Designing a minibinder against prefoldin subunit 1

The target is prefoldin subunit 1 from Erythrolobus, or possibly one domain of it.

Target sequence: MAGQTERGQMEQLMELQMRSMEMRQHVVKISNQVSEMEREHAVATITLGHLETLPADSVTYRPLGKCFVLEPPTKLAERMKEAAAKNEADAVTKLKLRQQFIDRLKENEKQLEELMDHFEKSSKRQAGAATP

Starting binder, 92 residues: GRSVILIADFDSDGDFRIMIAARDPDDPASSQAVAEAEIDLDSPDLEEPIRRLEDALEEFKKNAEGVPPEEVQRVISFLNDLIDPLRREANS

The two are predicted to dock like this:
């Protein structure tokens, strides 16, 4: 009887630990993706700022494969704005997903603590009963 | 003196590409790349993109003969503005 109960609790404990590990890995992966998007956003924003300070008669190009094509500074600035906006929107979406995993991780770890506490208290009661 | 042409954009793979060219305004066919970098911003190793930008900065300084000082300073400021946040993140 006690051996079966402890085995079932041990199996549940191991399952909760595995789920916590998987959620932690997802949080790390999403955090890295957000950092990458924030870097791209910063680069686009910095480039945009410098494009806006160019003299009115400045000539700019954009890469096209191995070639370069003439691109008005206003269109290059528009491309930088679009890149920054896309990265910002994508980062917001990723941060919401990361928060969902963080919340699930916290609930899972709460269940782990409760199970470990219950197991410890049950072990003490069994030991006390065995030595009257 | 020579004028500066800035080329900067994200490519189809998401890498950021910079090329700085100089040309004699009296000879448009004289355009010549004087610095370039292609940086991978989704790399876990930030030392690589920092190094590429620093190399481009040094290459530009070596090849900036005949470029007006105001344009030289704008290019240096641009490359440093790109390098500084990456360096801060790498050191944090």
């Amino acid at each position: 009887m006690a051996g079966q109960t402890e085995r079932g609790q041990m199996e549940q404990l191991m399952e909760l630990q595995m789920r916590s590990m998987e959620m932690r890995q997802h949080v790390v992966k999403i955090s890295n993706q957000v950092s990458e998007m924030e870097r791209e956003h910063a680069v686009a924003t910095i480039t945009l700022g410098h494009l806006e300070t160019l003299p009115a008669d400045s000539v700019t190009y954009r890469p096209l494969g191995k070639c370069f094509v003439l691109e008005p500074p206003t269109k290059l600035a528009e491309r930088m704005k679009e890149a920054a906006a896309k990265n910002e929107a994508d980062a917001v979406t990723k941060l919401k997903l990361r928060q969902q995993f963080i919340d699930r991780l916290k609930e899972n770890e709460k269940q782990l603590e409760e199970l470990m506490d219950h197991f410890e208290k049950s072990s003490k009661r069994q030991a006390g009963a065995a030595t009257p | 003196g020579r004028s500066v042409i800035l080329i900067a954009d994200f490519d189809s793979d998401g890498d950021f590409r910079i090329m700085i060219a100089a040309r004699d305004p009296d000879d448009p066919a004289s355009s010549q790349a004087v610095a370039e970098a292609e940086i991978d911003l989704d790399s876990p190793d930030l030392e690589e993109p920092i190094r590429r930008l620093e190399d481009a900065l040094e290459e530009f300084k070596k090849n900036a003969e005949g470029v007006p000082p105001e344009e030289v300073q704008r290019v240096i400021s641009f490359l440093n503005d790109l390098i500084d946040p990456l360096r801060r993140e790498a050191n944090s």

The site comprises a target helix carrying R39, V43, T47 and H50, a strand around Y61, and neighbors including F68 and M80. All structures and outcomes here are computed, not measured. Mutations are always in the binder, and each mutant is compared with the parent sequence, the best design so far.

1. Q: What does I7V/R74G/D81E/E89I do? Binder I7 lies against target Y61, R62, P63 and F68, R74 meets target P55, D81 hydrogen-bonds to target H50, and E89 forms a salt bridge with target R39. A: It is predicted to diminish binding sharply. No reliable placement emerges; trimming I7 and putting glycine in a helix may both contribute.

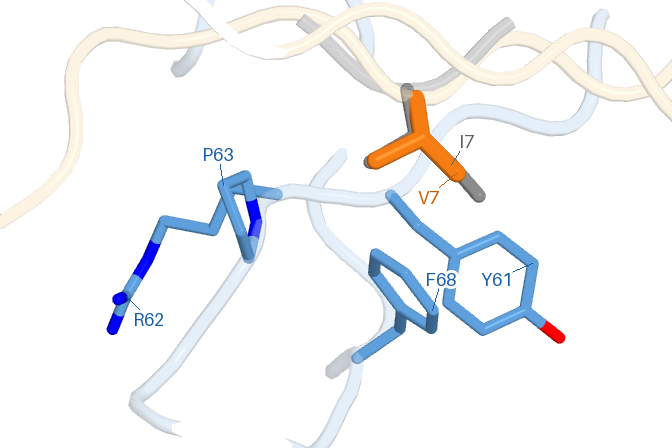
I7V beside target Y61, R62, P63 and F68, with the old side chain gray, the new one orange and target residues blue. These views use one predicted model apiece and draw its polar contacts as dashes; the text follows the consensus of the predictions, so the two can differ.

2. Q: How does R74Y/D81E fare, changing the partners of target P55 and H50? A: The calculation strongly disfavors it. Y74 touches target H50 and L54 and hydrogen-bonds to the H50 backbone, while E81 keeps its bond to H50. These contacts do not explain the drop.

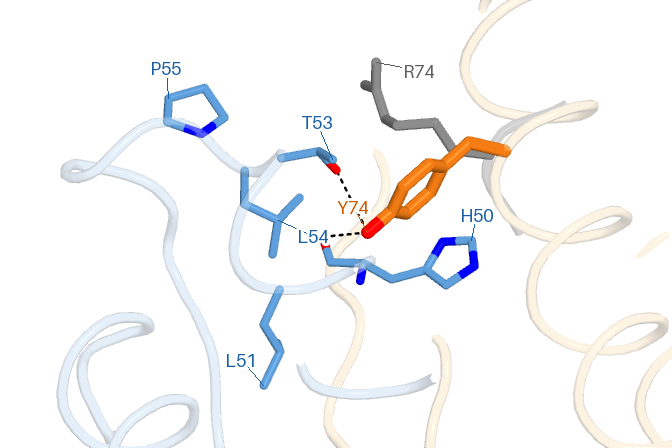
R74Y near target H50, L54 and P55.

3. Q: What about F10R/F16I/L82V/E89L? Binder F10 contacts target E40, A44, M80 and A83; F16, target V43, T47 and M80; L82, target V43 and I46; and E89, target R39. A: It is predicted to be very damaging, and its position on the target is uncertain. Arginine probably suits the largely nonpolar patch around F10 poorly.

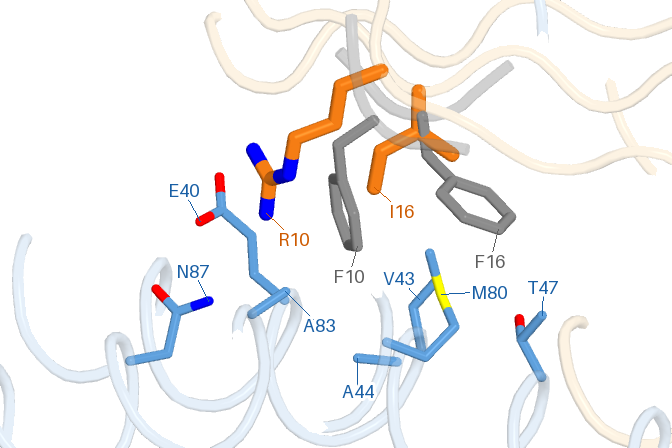
F10R/F16I, overlaid on the parent's pose, near target V43, A44 and M80.

4. Q: And L6V/F10S/F16H/E89D? Binder L6 makes a backbone hydrogen bond with target Y61, both phenylalanines reach target M80, and E89 pairs with target R39. A: This mutant is far inferior by the score, with no dependable docking. More polar side chains at 10 and 16 plausibly give up hydrophobic burial.

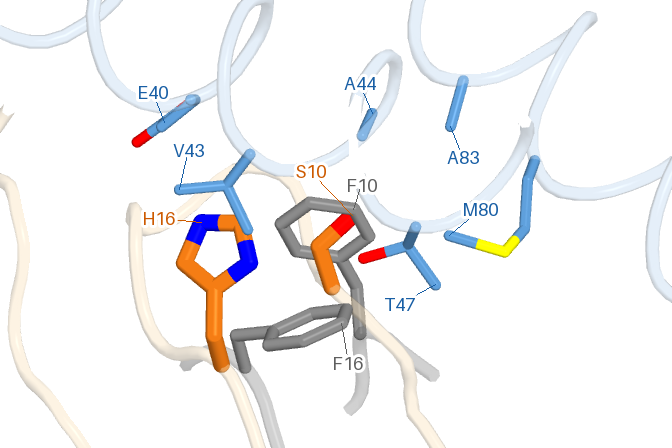
F10S/F16H near target V43, A44, T47 and M80.

5. Q: What follows from I5F/D9E? Binder I5 rests on target Y61, while D9 touches target P63 and pairs with R79. A: Predicted binding falls steeply. F5 meets target V59 instead of Y61, and E9 keeps P63 without the salt bridge. The longer side chains may fit this strand poorly.

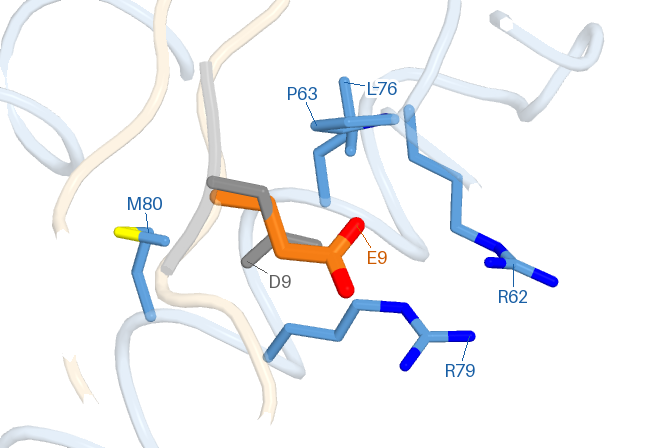
D9E near target P63 and R79.

6. Q: How does I7L/D9E compare? Binder I7 spans target Y61 to P63 and F68, and D9 reaches target P63 and R79. A: It is heavily disfavored by the calculation and cannot be placed with confidence. Isoleucine's branching may suit the strand better, but D9E could equally be responsible.

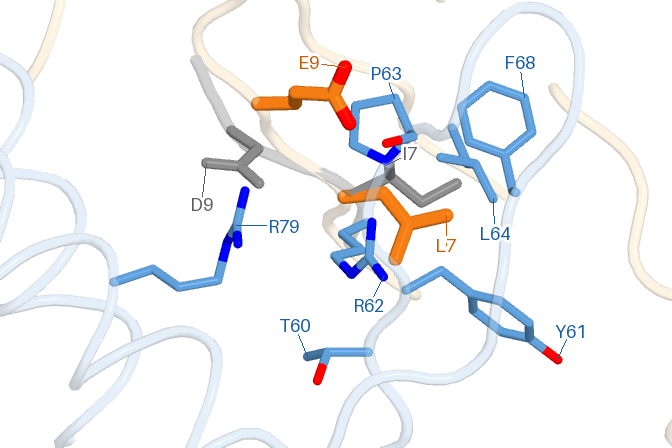
I7L/D9E, overlaid on the parent's pose, near target Y61, P63, F68 and R79.

7. Q: What happens with L6Y/G14T? Binder L6 shares a backbone bond with target Y61, and G14 only grazes target E40. A: The pair is predicted to be severely damaging, leaving no trustworthy complex. Either larger side chain might crowd the interface or strain the binder's fold.

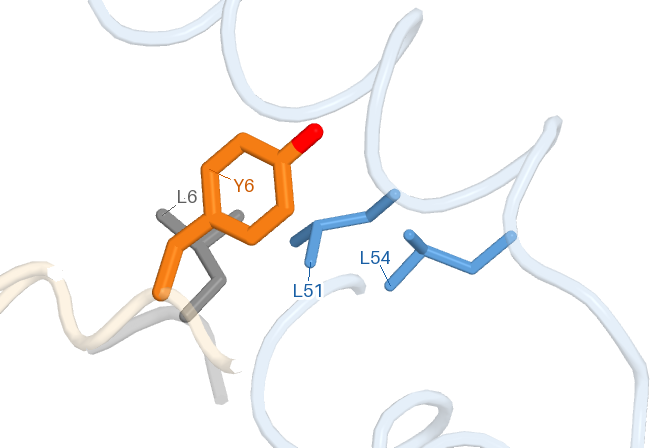
L6Y, overlaid on the parent's pose, near target L51 and L54.

8. Q: What of M19V/L46I/D81L/L82F? In order, the old residues touch target F68, R39, H50, and V43 with I46. A: The calculation disfavors it by a wide margin, and the binding mode is unresolved. Leucine cannot supply the side-chain hydrogen bond to target H50, one possible cost among several.

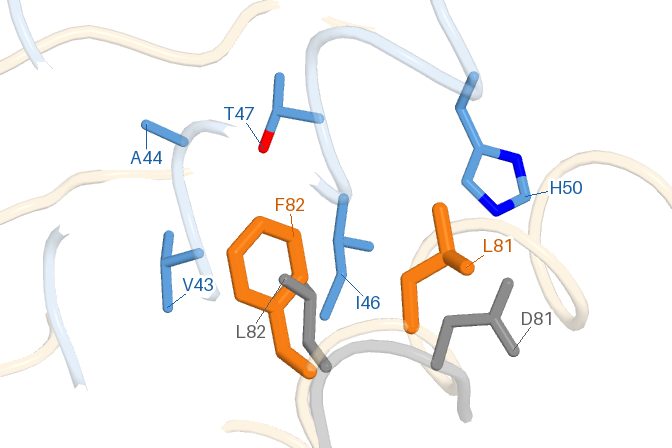
D81L/L82F, overlaid on the parent's pose, near target V43, I46 and H50.

9. Q: What does I5V/A8I/R17T/D42R do? Binder I5 contacts target Y61; A8 brushes target T47, Y61, L76 and M80; R17 touches target P63 and hydrogen-bonds to the G65 backbone; and D42 sits near like-charged target E36. A: It is predicted to boost binding and becomes the parent sequence. V5 keeps target Y61, I8 meets T47 and bonds backbone to backbone with Y61, and R42 touches E36 and forms a salt bridge with E40. T17 has no lasting contact, and binder D9's bridge to target R79 disappears, as do F16's contact with T47 and E89's packing against R39. Firmer strand pairing and relieved repulsion probably outweigh these losses, though no mutation is isolated.

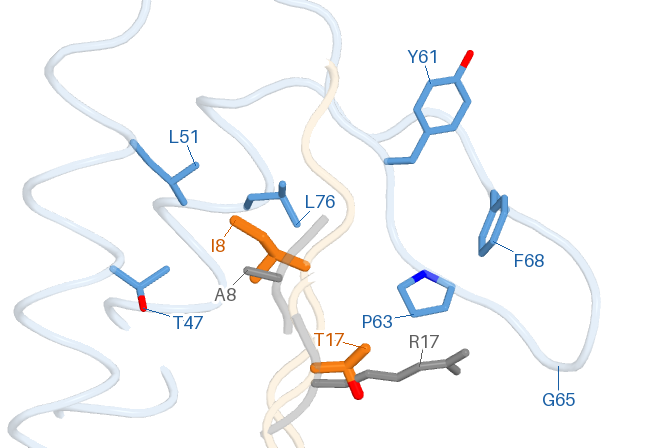
A8I/R17T near target T47, Y61, P63 and G65.

10. Q: How does F10Y/F78L fare? Binder F10 covers target E40, A44, M80 and A83, and F78 covers target I46, T47 and H50. A: Binding is predicted to diminish greatly, with no convincing placement. Burying a hydroxyl at 10 or losing the ring at 78 could account for it.

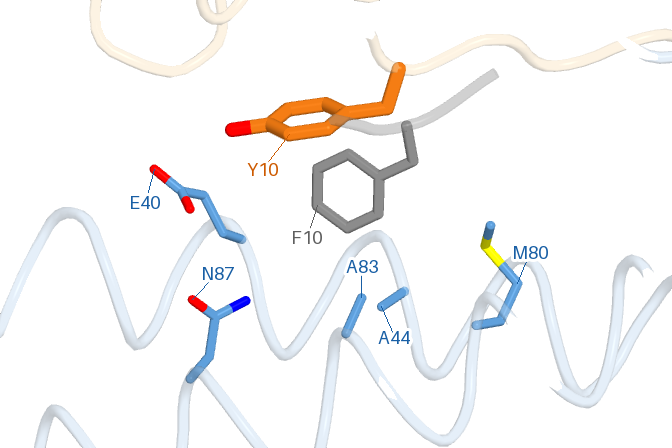
F10Y, overlaid on the parent's pose, near target E40, A44, M80 and A83.

11. Q: And R23E/L41D/L46K/S77G? Binder L41 lies along target R39, E40 and V43, with a backbone bond to R39, which L46 also touches. Binder R23 skims target V59 and Y61, and S77 skims H50. A: By the score it is much inferior, and its docking is uncertain. D41 near target E40 and K46 near target R39 would plausibly replace packing with repulsion.

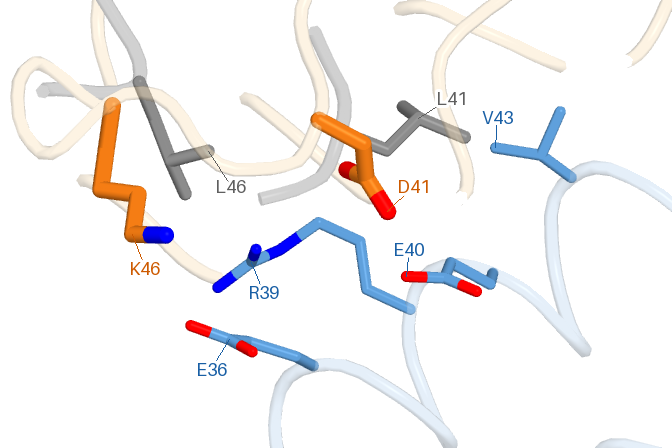
L41D/L46K, overlaid on the parent's pose, near target R39, E40 and V43.

12. Q: What comes of S43T/D81L/L86V/E89I? Binder D81 bonds to target H50, while target R39 is grazed by S43, contacted by L86 and paired with E89. A: The predicted damage is large, and no credible arrangement appears. Removing polar partners of target H50 and R39 is a likely cause.

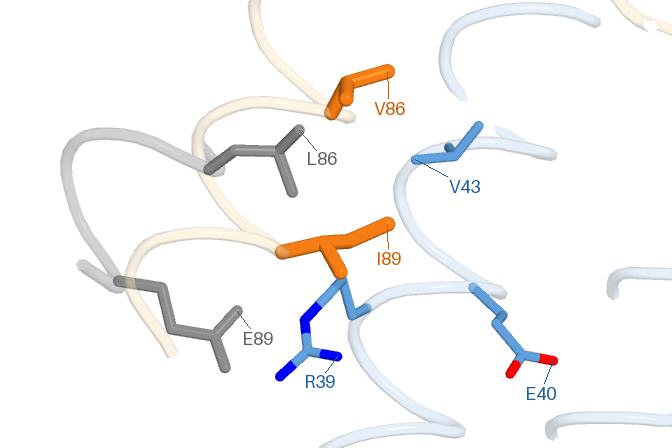
L86V/E89I, overlaid on the parent's pose, near target R39, E40 and V43.

13. Q: What about I7E/I8L/F78Y/L86A? Binder I7 and I8 line the target strand at Y61, I8 and F78 both touch target T47, and L86 meets target R39. A: The calculation strongly disfavors it. E7 keeps target P63 and F68 but loses Y61 and R62, L8 loses the backbone bond, and A86 lets go of R39. Weakened strand pairing probably outweighs Y78's new hydrogen bond to target T47.

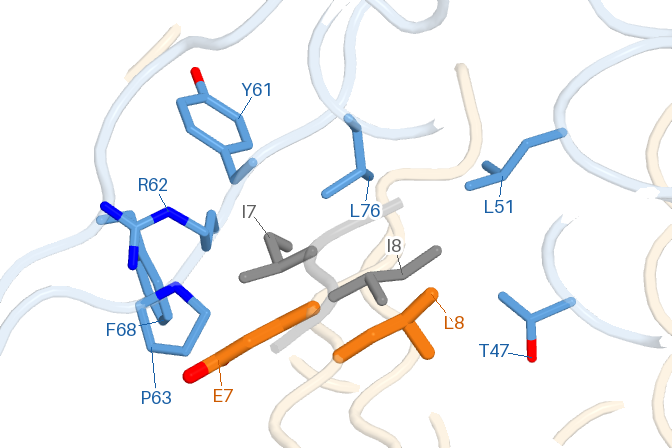
I7E/I8L near target T47, Y61, P63 and F68.

14. Q: How does R23Q/E89S compare? Binder R23 lightly touches target V59 and Y61, and E89 has its salt bridge to target R39. A: It is predicted to be tolerated, with little change, so the parent sequence stays. Q23 makes no persistent contact, S89 hydrogen-bonds to target R39, and binder P85 gains target A42 and I46. A charge at 89 appears dispensable.

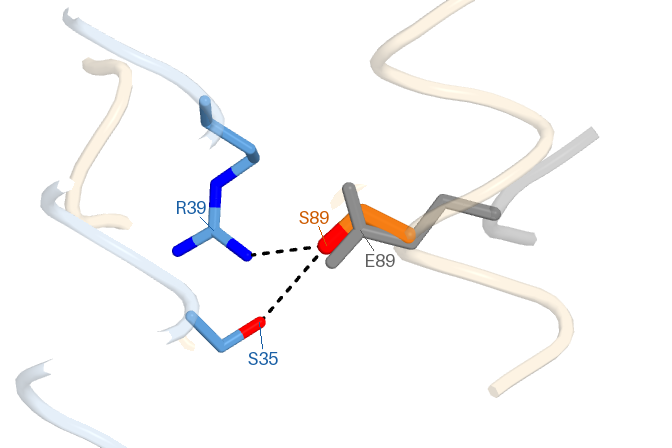
E89S near target S35 and R39.

15. Q: What does L6I/E89D do? Binder L6 touches target L54 and shares a backbone bond with Y61, while E89 pairs with target R39. A: It is predicted to diminish binding substantially. The backbone bond and salt bridge survive, but I6 loses target L54 and binder I7 loses target R62. Altered strand packing may be the cause.

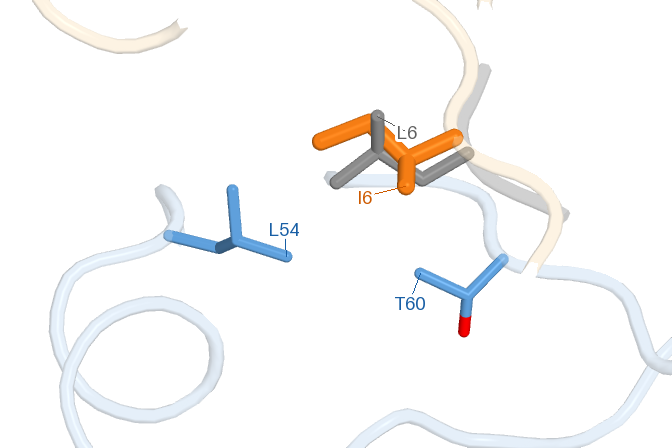
L6I near target L54 and T60.

16. Q: What follows from F10L/E89Q? Binder F10 contacts target E40, A44, M80 and A83, and E89 pairs with target R39. A: The mutant is predicted to be advantageous and becomes the parent sequence. L10 keeps target A44 and M80, and Q89 hydrogen-bonds to target R39 and the S35 backbone. Binder T17 gains target P63, and P85 gains A42 and I46. A smaller hydrophobe and a versatile amide may seat the binder better, though their effects cannot be separated.

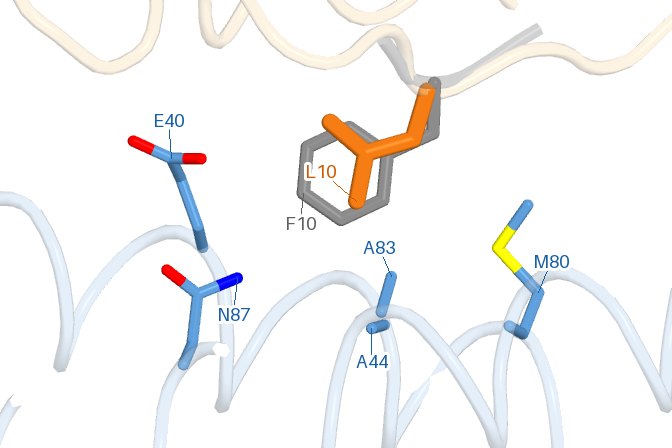
F10L near target E40, A44, M80 and A83.

17. Q: How does S12D/R23Q/P85F/Q89E fare? Binder S12 has no stable contact, R23 touches target V59, P85 meets target A42 and I46, and Q89 bonds to target S35 and R39. A: It is about level by the score, and the parent sequence stays. F85 adds target R39 and V43, E89 trades its hydrogen bonds for the salt bridge, Q23 only brushes target V59, and D12 remains unengaged. Gains and losses may cancel.

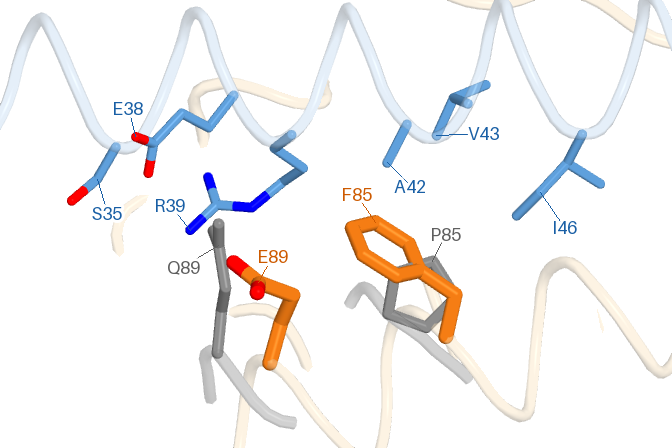
P85F/Q89E near target S35, R39, A42 and I46.

The best design is mutant 16, carrying I5V/A8I/F10L/R17T/D42R/E89Q. It is predicted to bind far better than the starting binder, through a confidently modelled interface.

Final sequence: GRSVVLIIDLDSDGDFTIMIAARDPDDPASSQAVAEAEIDLRSPDLEEPIRRLEDALEEFKKNAEGVPPEEVQRVISFLNDLIDPLRRQANS

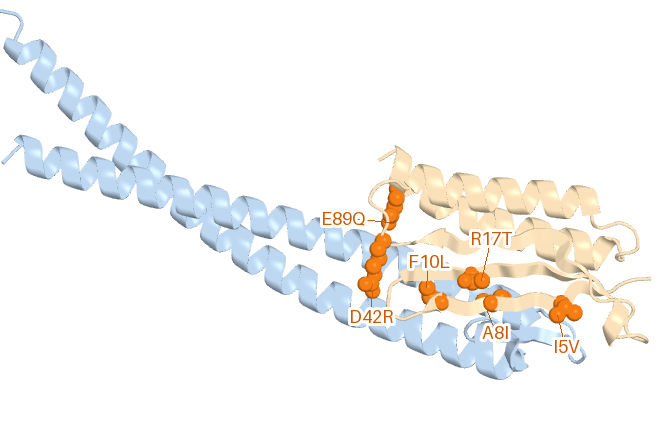
The final complex, with the target pale blue, the binder pale orange and side chains that differ from the start as orange spheres.

What does this target want? The predictions favor a hydrophobic binder strand, V5, L6, I7 and I8, paired with the target strand through backbone bonds to Y61. They favor nonpolar side chains at binder 10 against target A44 and M80, at 16, 41 and 82 against V43, and at 19 against F68, with F78 over I46, T47 and H50. Among polar residues, they favor R42 by acidic target E36 and E40, D81 at target H50, and a hydrogen-bonding partner for target R39 at 89, charged or not.

Mutants that replace L6 or I7, put polar groups at 10, charge 41 and 46, or make 81 or 89 hydrophobic all fare much worse in the calculation. These changes are best avoided, although each comes with other mutations and none is individually shown to be the cause.